# Designing a minibinder against NADH-quinone oxidoreductase subunit C

The target was NADH-quinone oxidoreductase subunit C from Bacteroidota.

Target sequence: MADNTFLDTIKRSSIQDLISGVRGYANEFTLEVKPEHLHEVLKTLKQEFGFNYLADITGVDHYVDEGRFEVSYNIVALEHKQRLRVSTRIEESDPSVDSVVDIWGAANWFEREVYDMFGIIFNNHPDLRRMYMPEDFEYFPLRKEFPLLGIPGSIPLPEKDPPKEYN

Starting binder: GPPDDLDPEERAVLERLRRRFREFVRNPARRRYFEENRPHIYYYLVLPPYYRPEYFPGFDPYDFFYDR

All structures and binding outcomes here were computed, not measured.

## Around target Trp109 and Asp127

In trial 1, Leu6Val+Tyr66Leu sharply lowered predicted affinity relative to the starting design, the first reference. Both original residues had packed against target Trp109, and Tyr66 had also made a backbone hydrogen bond to target Arg129. The variant could not be placed reliably, perhaps because smaller side chains covered the tryptophan poorly.

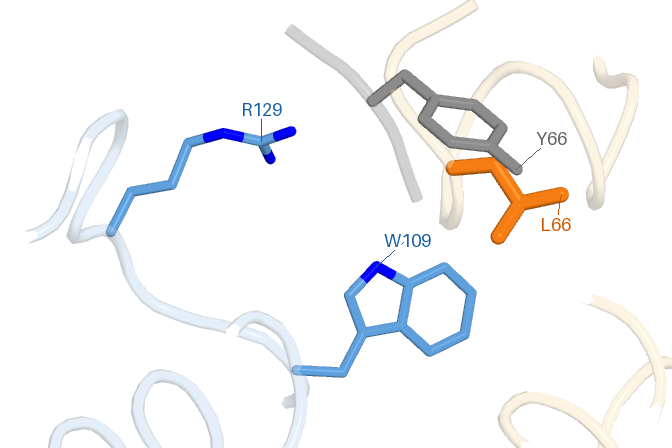
Tyr66Leu beside target Trp109 and Arg129, with the old side chain gray, the new one orange and target residues blue. In every panel, a dashed line is a polar contact in that particular model; a bond that most other predictions lack is treated as absent in the text.

Incorporating Tyr55Arg+Asp67Pro in trial 2 boosted predicted affinity, and this variant became the reference. Binder position 55 made no stable contact either way. Asp67 had sat against target Asp127, pairing like charges, whereas proline kept the packing without the charge. Relief of that repulsion was a plausible explanation, though neither edit was tested alone.

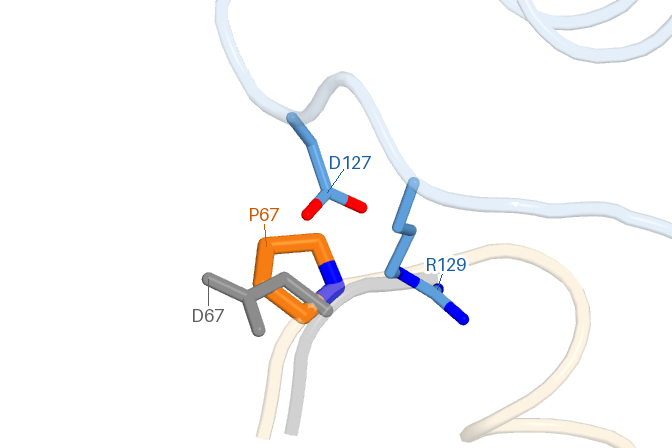
Asp67Pro beside target Asp127 and Arg129.

## Helices 1 and 2 across the central surface

Given Arg20Tyr+Arg32His in trial 3, the model expected greatly diminished binding and found no convincing arrangement. Binder Arg32 had no lasting contact in the reference, but Arg20, in helix 1, had formed salt bridges with target Asp56 and Glu113 and a hydrogen bond to the target's Ile57 backbone. Neutral tyrosine could not replace that charge pairing, making it the likelier culprit.

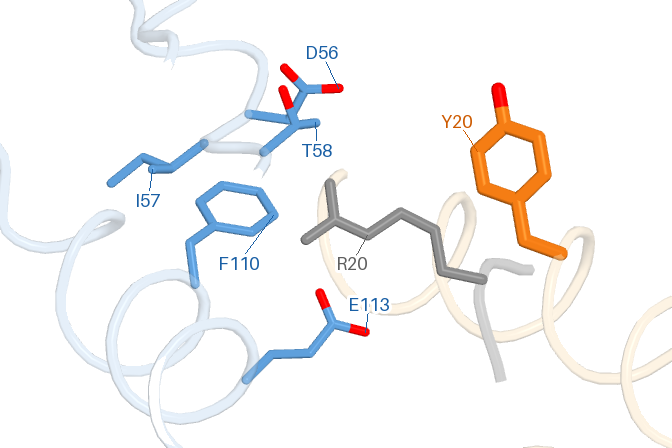
Arg20Tyr, overlaid on the reference pose, near target Asp56, Ile57 and Glu113.

As a result of Val13Tyr+Phe21Trp in trial 4, much predicted affinity was lost. In helix 1, Val13 had nestled against target Ala106, Trp109 and Phe110, while Phe21 had rested on target Tyr132. No dependable pose emerged, suggesting that at least one site lacked room for a larger side chain.

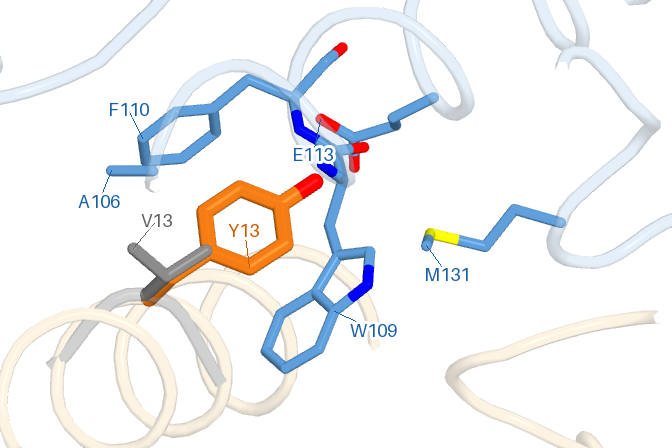
Val13Tyr, overlaid on the reference pose, near target Ala106, Trp109 and Phe110.

Incorporating Tyr33Ala+Tyr66His in trial 5 greatly reduced predicted affinity and left the binding mode uncertain. Binder Tyr33, in helix 2, had packed on target Met133, and Tyr66 on target Trp109. Alanine removed a ring and histidine offered a smaller, more polar one, so either could have weakened hydrophobic packing.

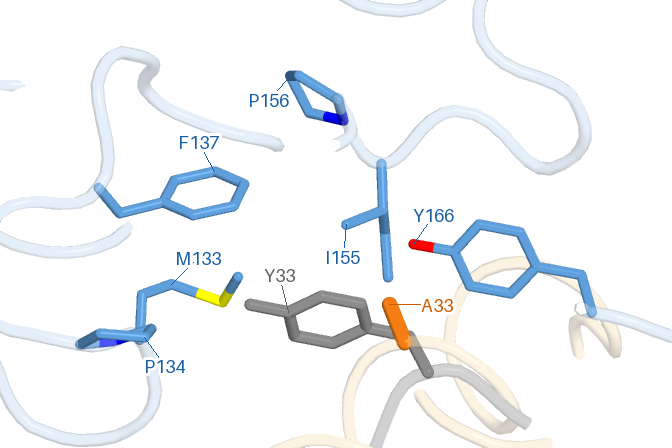
Tyr33Ala, overlaid on the reference pose, near target Met133, Pro134 and Phe137.

Given Val13Ile+Phe34Tyr in trial 6, the model expected much poorer binding. Ile13 kept valine's partners, but Tyr34 only grazed target Tyr132 and Met133, against which phenylalanine had packed. Binder Leu17 also lost target Phe110, and binder Tyr33 lost target Met133. Even an added methyl or hydroxyl group may have been enough to unsettle these surfaces.

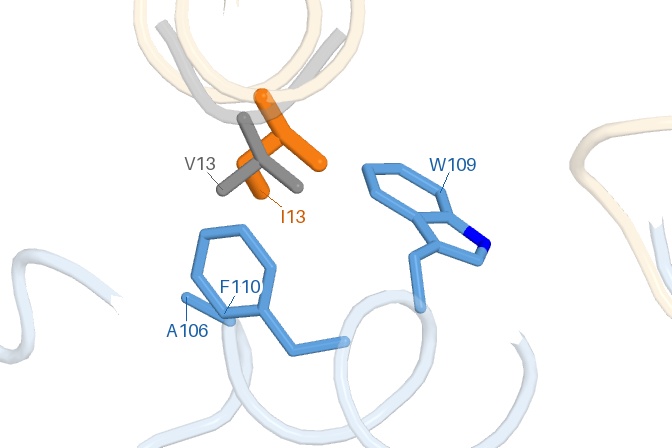
Val13Ile beside target Ala106, Trp109 and Phe110.

As a result of Arg32His+Phe34Gly in trial 7, predicted affinity fell steeply, and the binder had no well-defined placement. Arg32 had offered no persistent contact to lose. Glycine, however, removed the ring that had lain on target Tyr132 and Met133, and its flexibility may have destabilized helix 2.

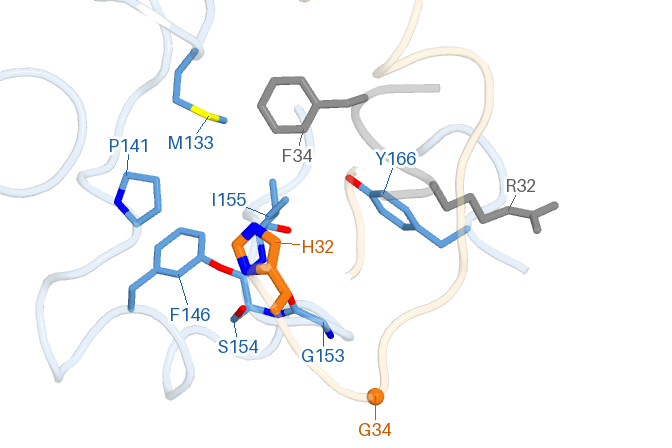
Arg32His+Phe34Gly, overlaid on the reference pose, near target Met133, Pro141 and Phe146.

Incorporating Arg32Met+Arg38Lys in trial 8 cut predicted affinity severely, again without a trustworthy pose. Binder Arg38, in the loop after helix 2, had hydrogen-bonded to the backbone of target Tyr132 and packed on target Pro134. Lysine kept the charge but perhaps lacked the necessary reach and flat guanidinium group. Position 32 had also changed, so the cause remained open.

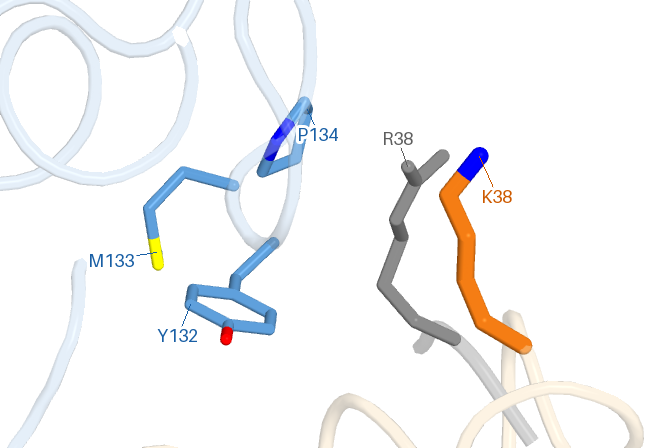
Arg38Lys beside target Tyr132, Met133 and Pro134.

## The binder's tail and the edge of helix 2

Given Glu36Arg+Phe65Leu in trial 9, the model expected improved binding, and both edits entered the reference. Unlike the uninvolved glutamate, Arg36 brushed target Glu159, a complementary charge. Leu65, in helix 4, preserved phenylalanine's packing and backbone hydrogen bond with target Trp109. Elsewhere, binder Arg20, Tyr33 and His40 gained packing on target Phe110, Leu157 and Tyr166, respectively, while binder Leu17 lost target Met131. The benefit may have come from this broader resettling.

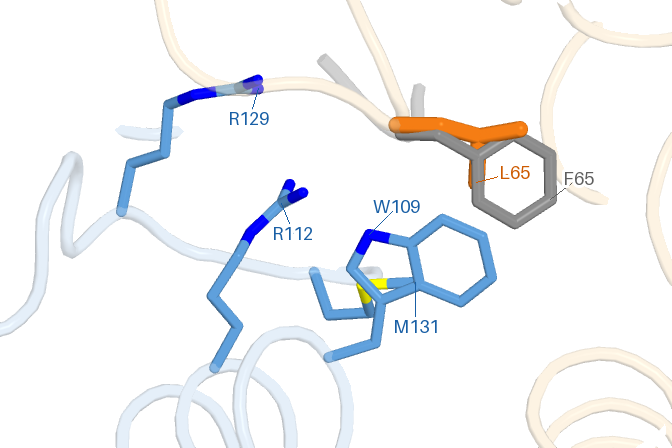
Phe65Leu beside target Trp109, Arg112, Arg129 and Met131.

As a result of Leu65Phe+Pro67His in trial 10, predicted affinity declined. Phe65 held target Trp109 as leucine had, but His67 kept only target Asp127, whereas proline had also touched target Pro126. The previous trial's contact changes elsewhere were reversed despite binder Arg36 remaining. That hinted at a role for Leu65, although the histidine confounded the comparison.

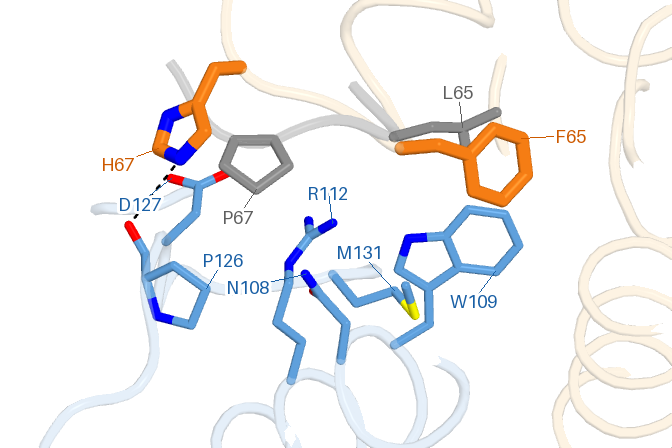
Leu65Phe+Pro67His near target Trp109, Pro126 and Asp127.

Incorporating Arg36Gly+Asn37Arg in trial 11 reduced predicted affinity markedly, leaving no credible pose. Binder Arg36 had only skimmed target Glu159, and Asn37 had lightly touched target Lys160, Asp161, Pro162 and Tyr166. Such faint contacts hardly explained the drop, though glycine might have loosened the end of helix 2.

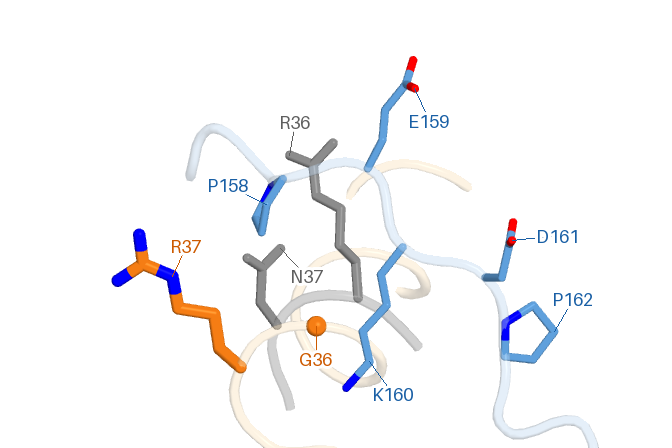
Arg36Gly+Asn37Arg beside the target stretch from Pro158 to Pro162.

## Helix 1 and the interface margins

Given Leu14Ile+Pro67Asn in trial 12, the model expected diminished binding. Ile14 lost leucine's glancing contact with target Trp109. Asn67 kept proline's packing and added a hydrogen bond to target Asn108, while binder Arg68 gained a salt bridge with target Asp127 and packing on target Arg129. However, the pose shifted, and helix 1 lost packing on target Ala106 and Asp56 and a backbone hydrogen bond to target Tyr132. Gains at the tail apparently did not offset these losses.

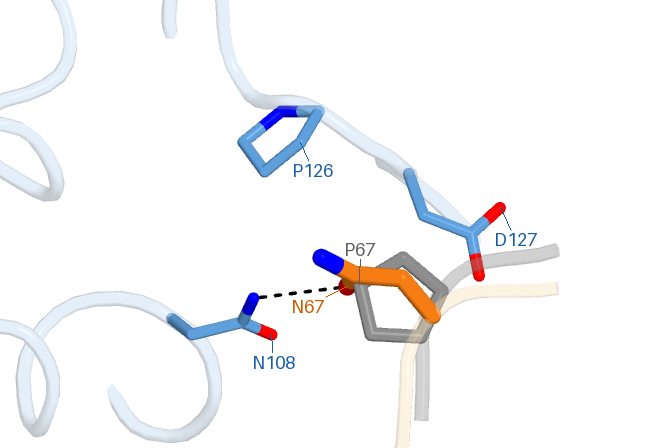
Pro67Asn beside target Asn108, Pro126 and Asp127.

As a result of Leu14Ile+Asn27Tyr in trial 13, predicted affinity dropped substantially. Ile14 again lost touch with target Trp109, and binder loop position 27 engaged the target with neither side chain. Binder Tyr33 lost target Leu157, and binder His40 and Phe59 lost target Tyr166, suggesting an indirect disturbance.

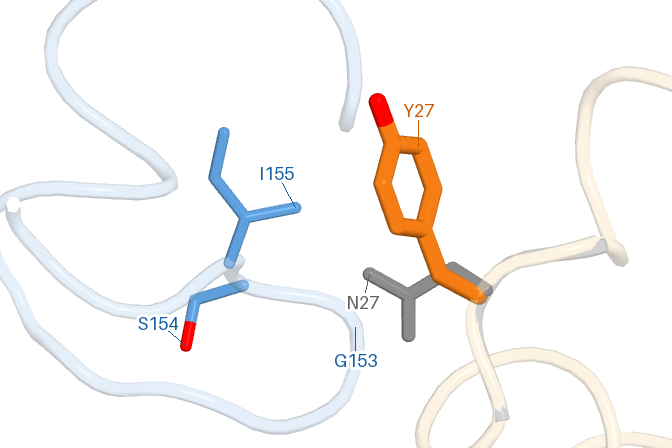
Asn27Tyr near target Gly153, Ser154 and Ile155.

Incorporating Ala12Arg+Val46Ala in trial 14 raised predicted affinity, and the pair was carried into the reference. Ala12 had made no regular contact, but arginine reached from helix 1 to pack on and hydrogen-bond with target Tyr53, also bonding to the backbone of target Leu54 and Ala55. Binder Arg38 gained target Met133. In exchange, binder Arg16 lost its bond to target Ala55 and packing on target Asp56, and binder Arg20 lost target Phe110. With position 46 in helix 3 making no sustained contact, Arg12 was the likelier contributor, though it was not isolated.

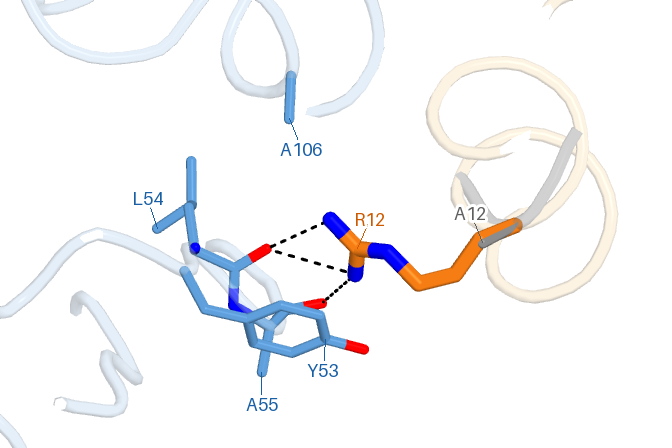
Ala12Arg beside target Tyr53, Leu54, Ala55 and Ala106.

Given Asp7Thr+Leu14Val in trial 15, the model expected far weaker binding. Binder position 7 had no consistent partner before or after, and Val14 gave up a light touch on target Trp109. The contacts did not account for so large a loss.

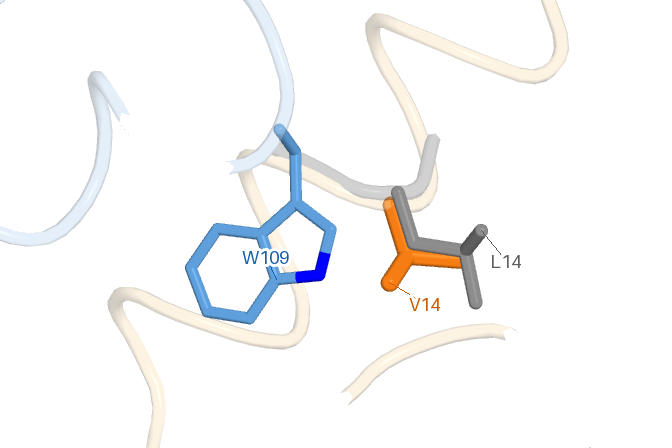
Leu14Val near target Trp109.

As a result of Leu14Val+Arg19Glu in trial 16, predicted affinity decreased. Val14 still brushed target Trp109, and binder position 19 remained without a stable partner. Binder Glu9 lost target Ala106, Arg38 lost target Met133, and Arg68 lost a backbone hydrogen bond to target Asp127. Every variant replacing Leu14 had fared worse, possibly because β-branched isoleucine and valine suit helices less well, but each had carried another edit.

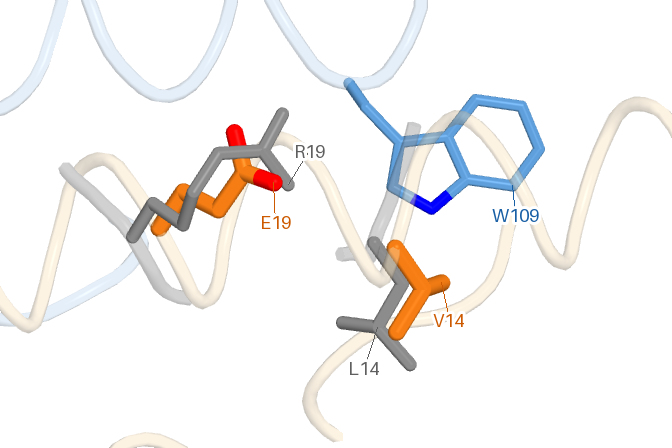
Leu14Val+Arg19Glu, with target Trp109 drawn.

## The whole interface

The best design came from trial 14 and carried Ala12Arg+Glu36Arg+Val46Ala+Tyr55Arg+Phe65Leu+Asp67Pro. It was predicted to bind far better than the start, with a confidently modeled interface.

Final binder: GPPDDLDPEERRVLERLRRRFREFVRNPARRRYFERNRPHIYYYLALPPYYRPERFPGFDPYDFLYPR

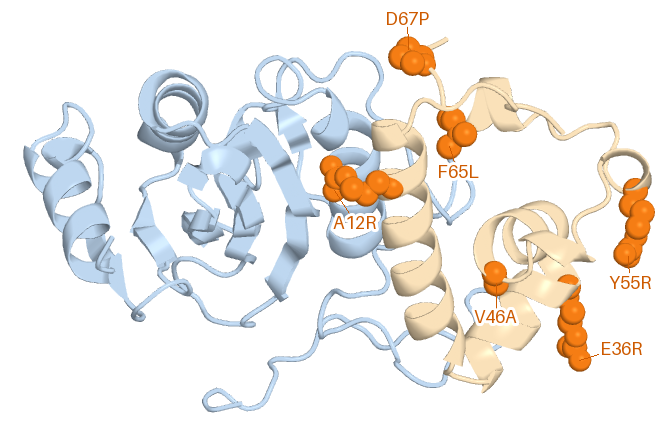
The final complex, with the target pale blue, the binder pale orange and side chains differing from the start as orange spheres.

The predictions favored closely fitted hydrophobic side chains. Binder Val13 and Leu17 covered the target helices around Trp109 and Phe110, with Leu65 and Tyr66 also on Trp109. Aromatic binder residues Phe21, Tyr33 and Phe34 covered target Tyr132 and Met133, while Phe24 met target Met117, Pro141 and Leu142.

At polar sites, the models favored arginine: binder Arg16 and Arg20 against the acidic patch of target Asp56 and Glu113, Arg12 at target Tyr53 and the adjoining backbone, and Arg38 at the target's Tyr132 backbone. The binder's tail was held largely by backbone hydrogen bonds, with uncharged Pro67 and positive Arg68 beside target Asp127.

Because edits came in pairs, the cautions remained inferences. The predictions argued against an acid at binder position 67, extra bulk at 13 or 21, replacing the rings at 33, 34 or 66, giving up arginine at 20 or 38, β-branching at 14, and glycine in helix 2.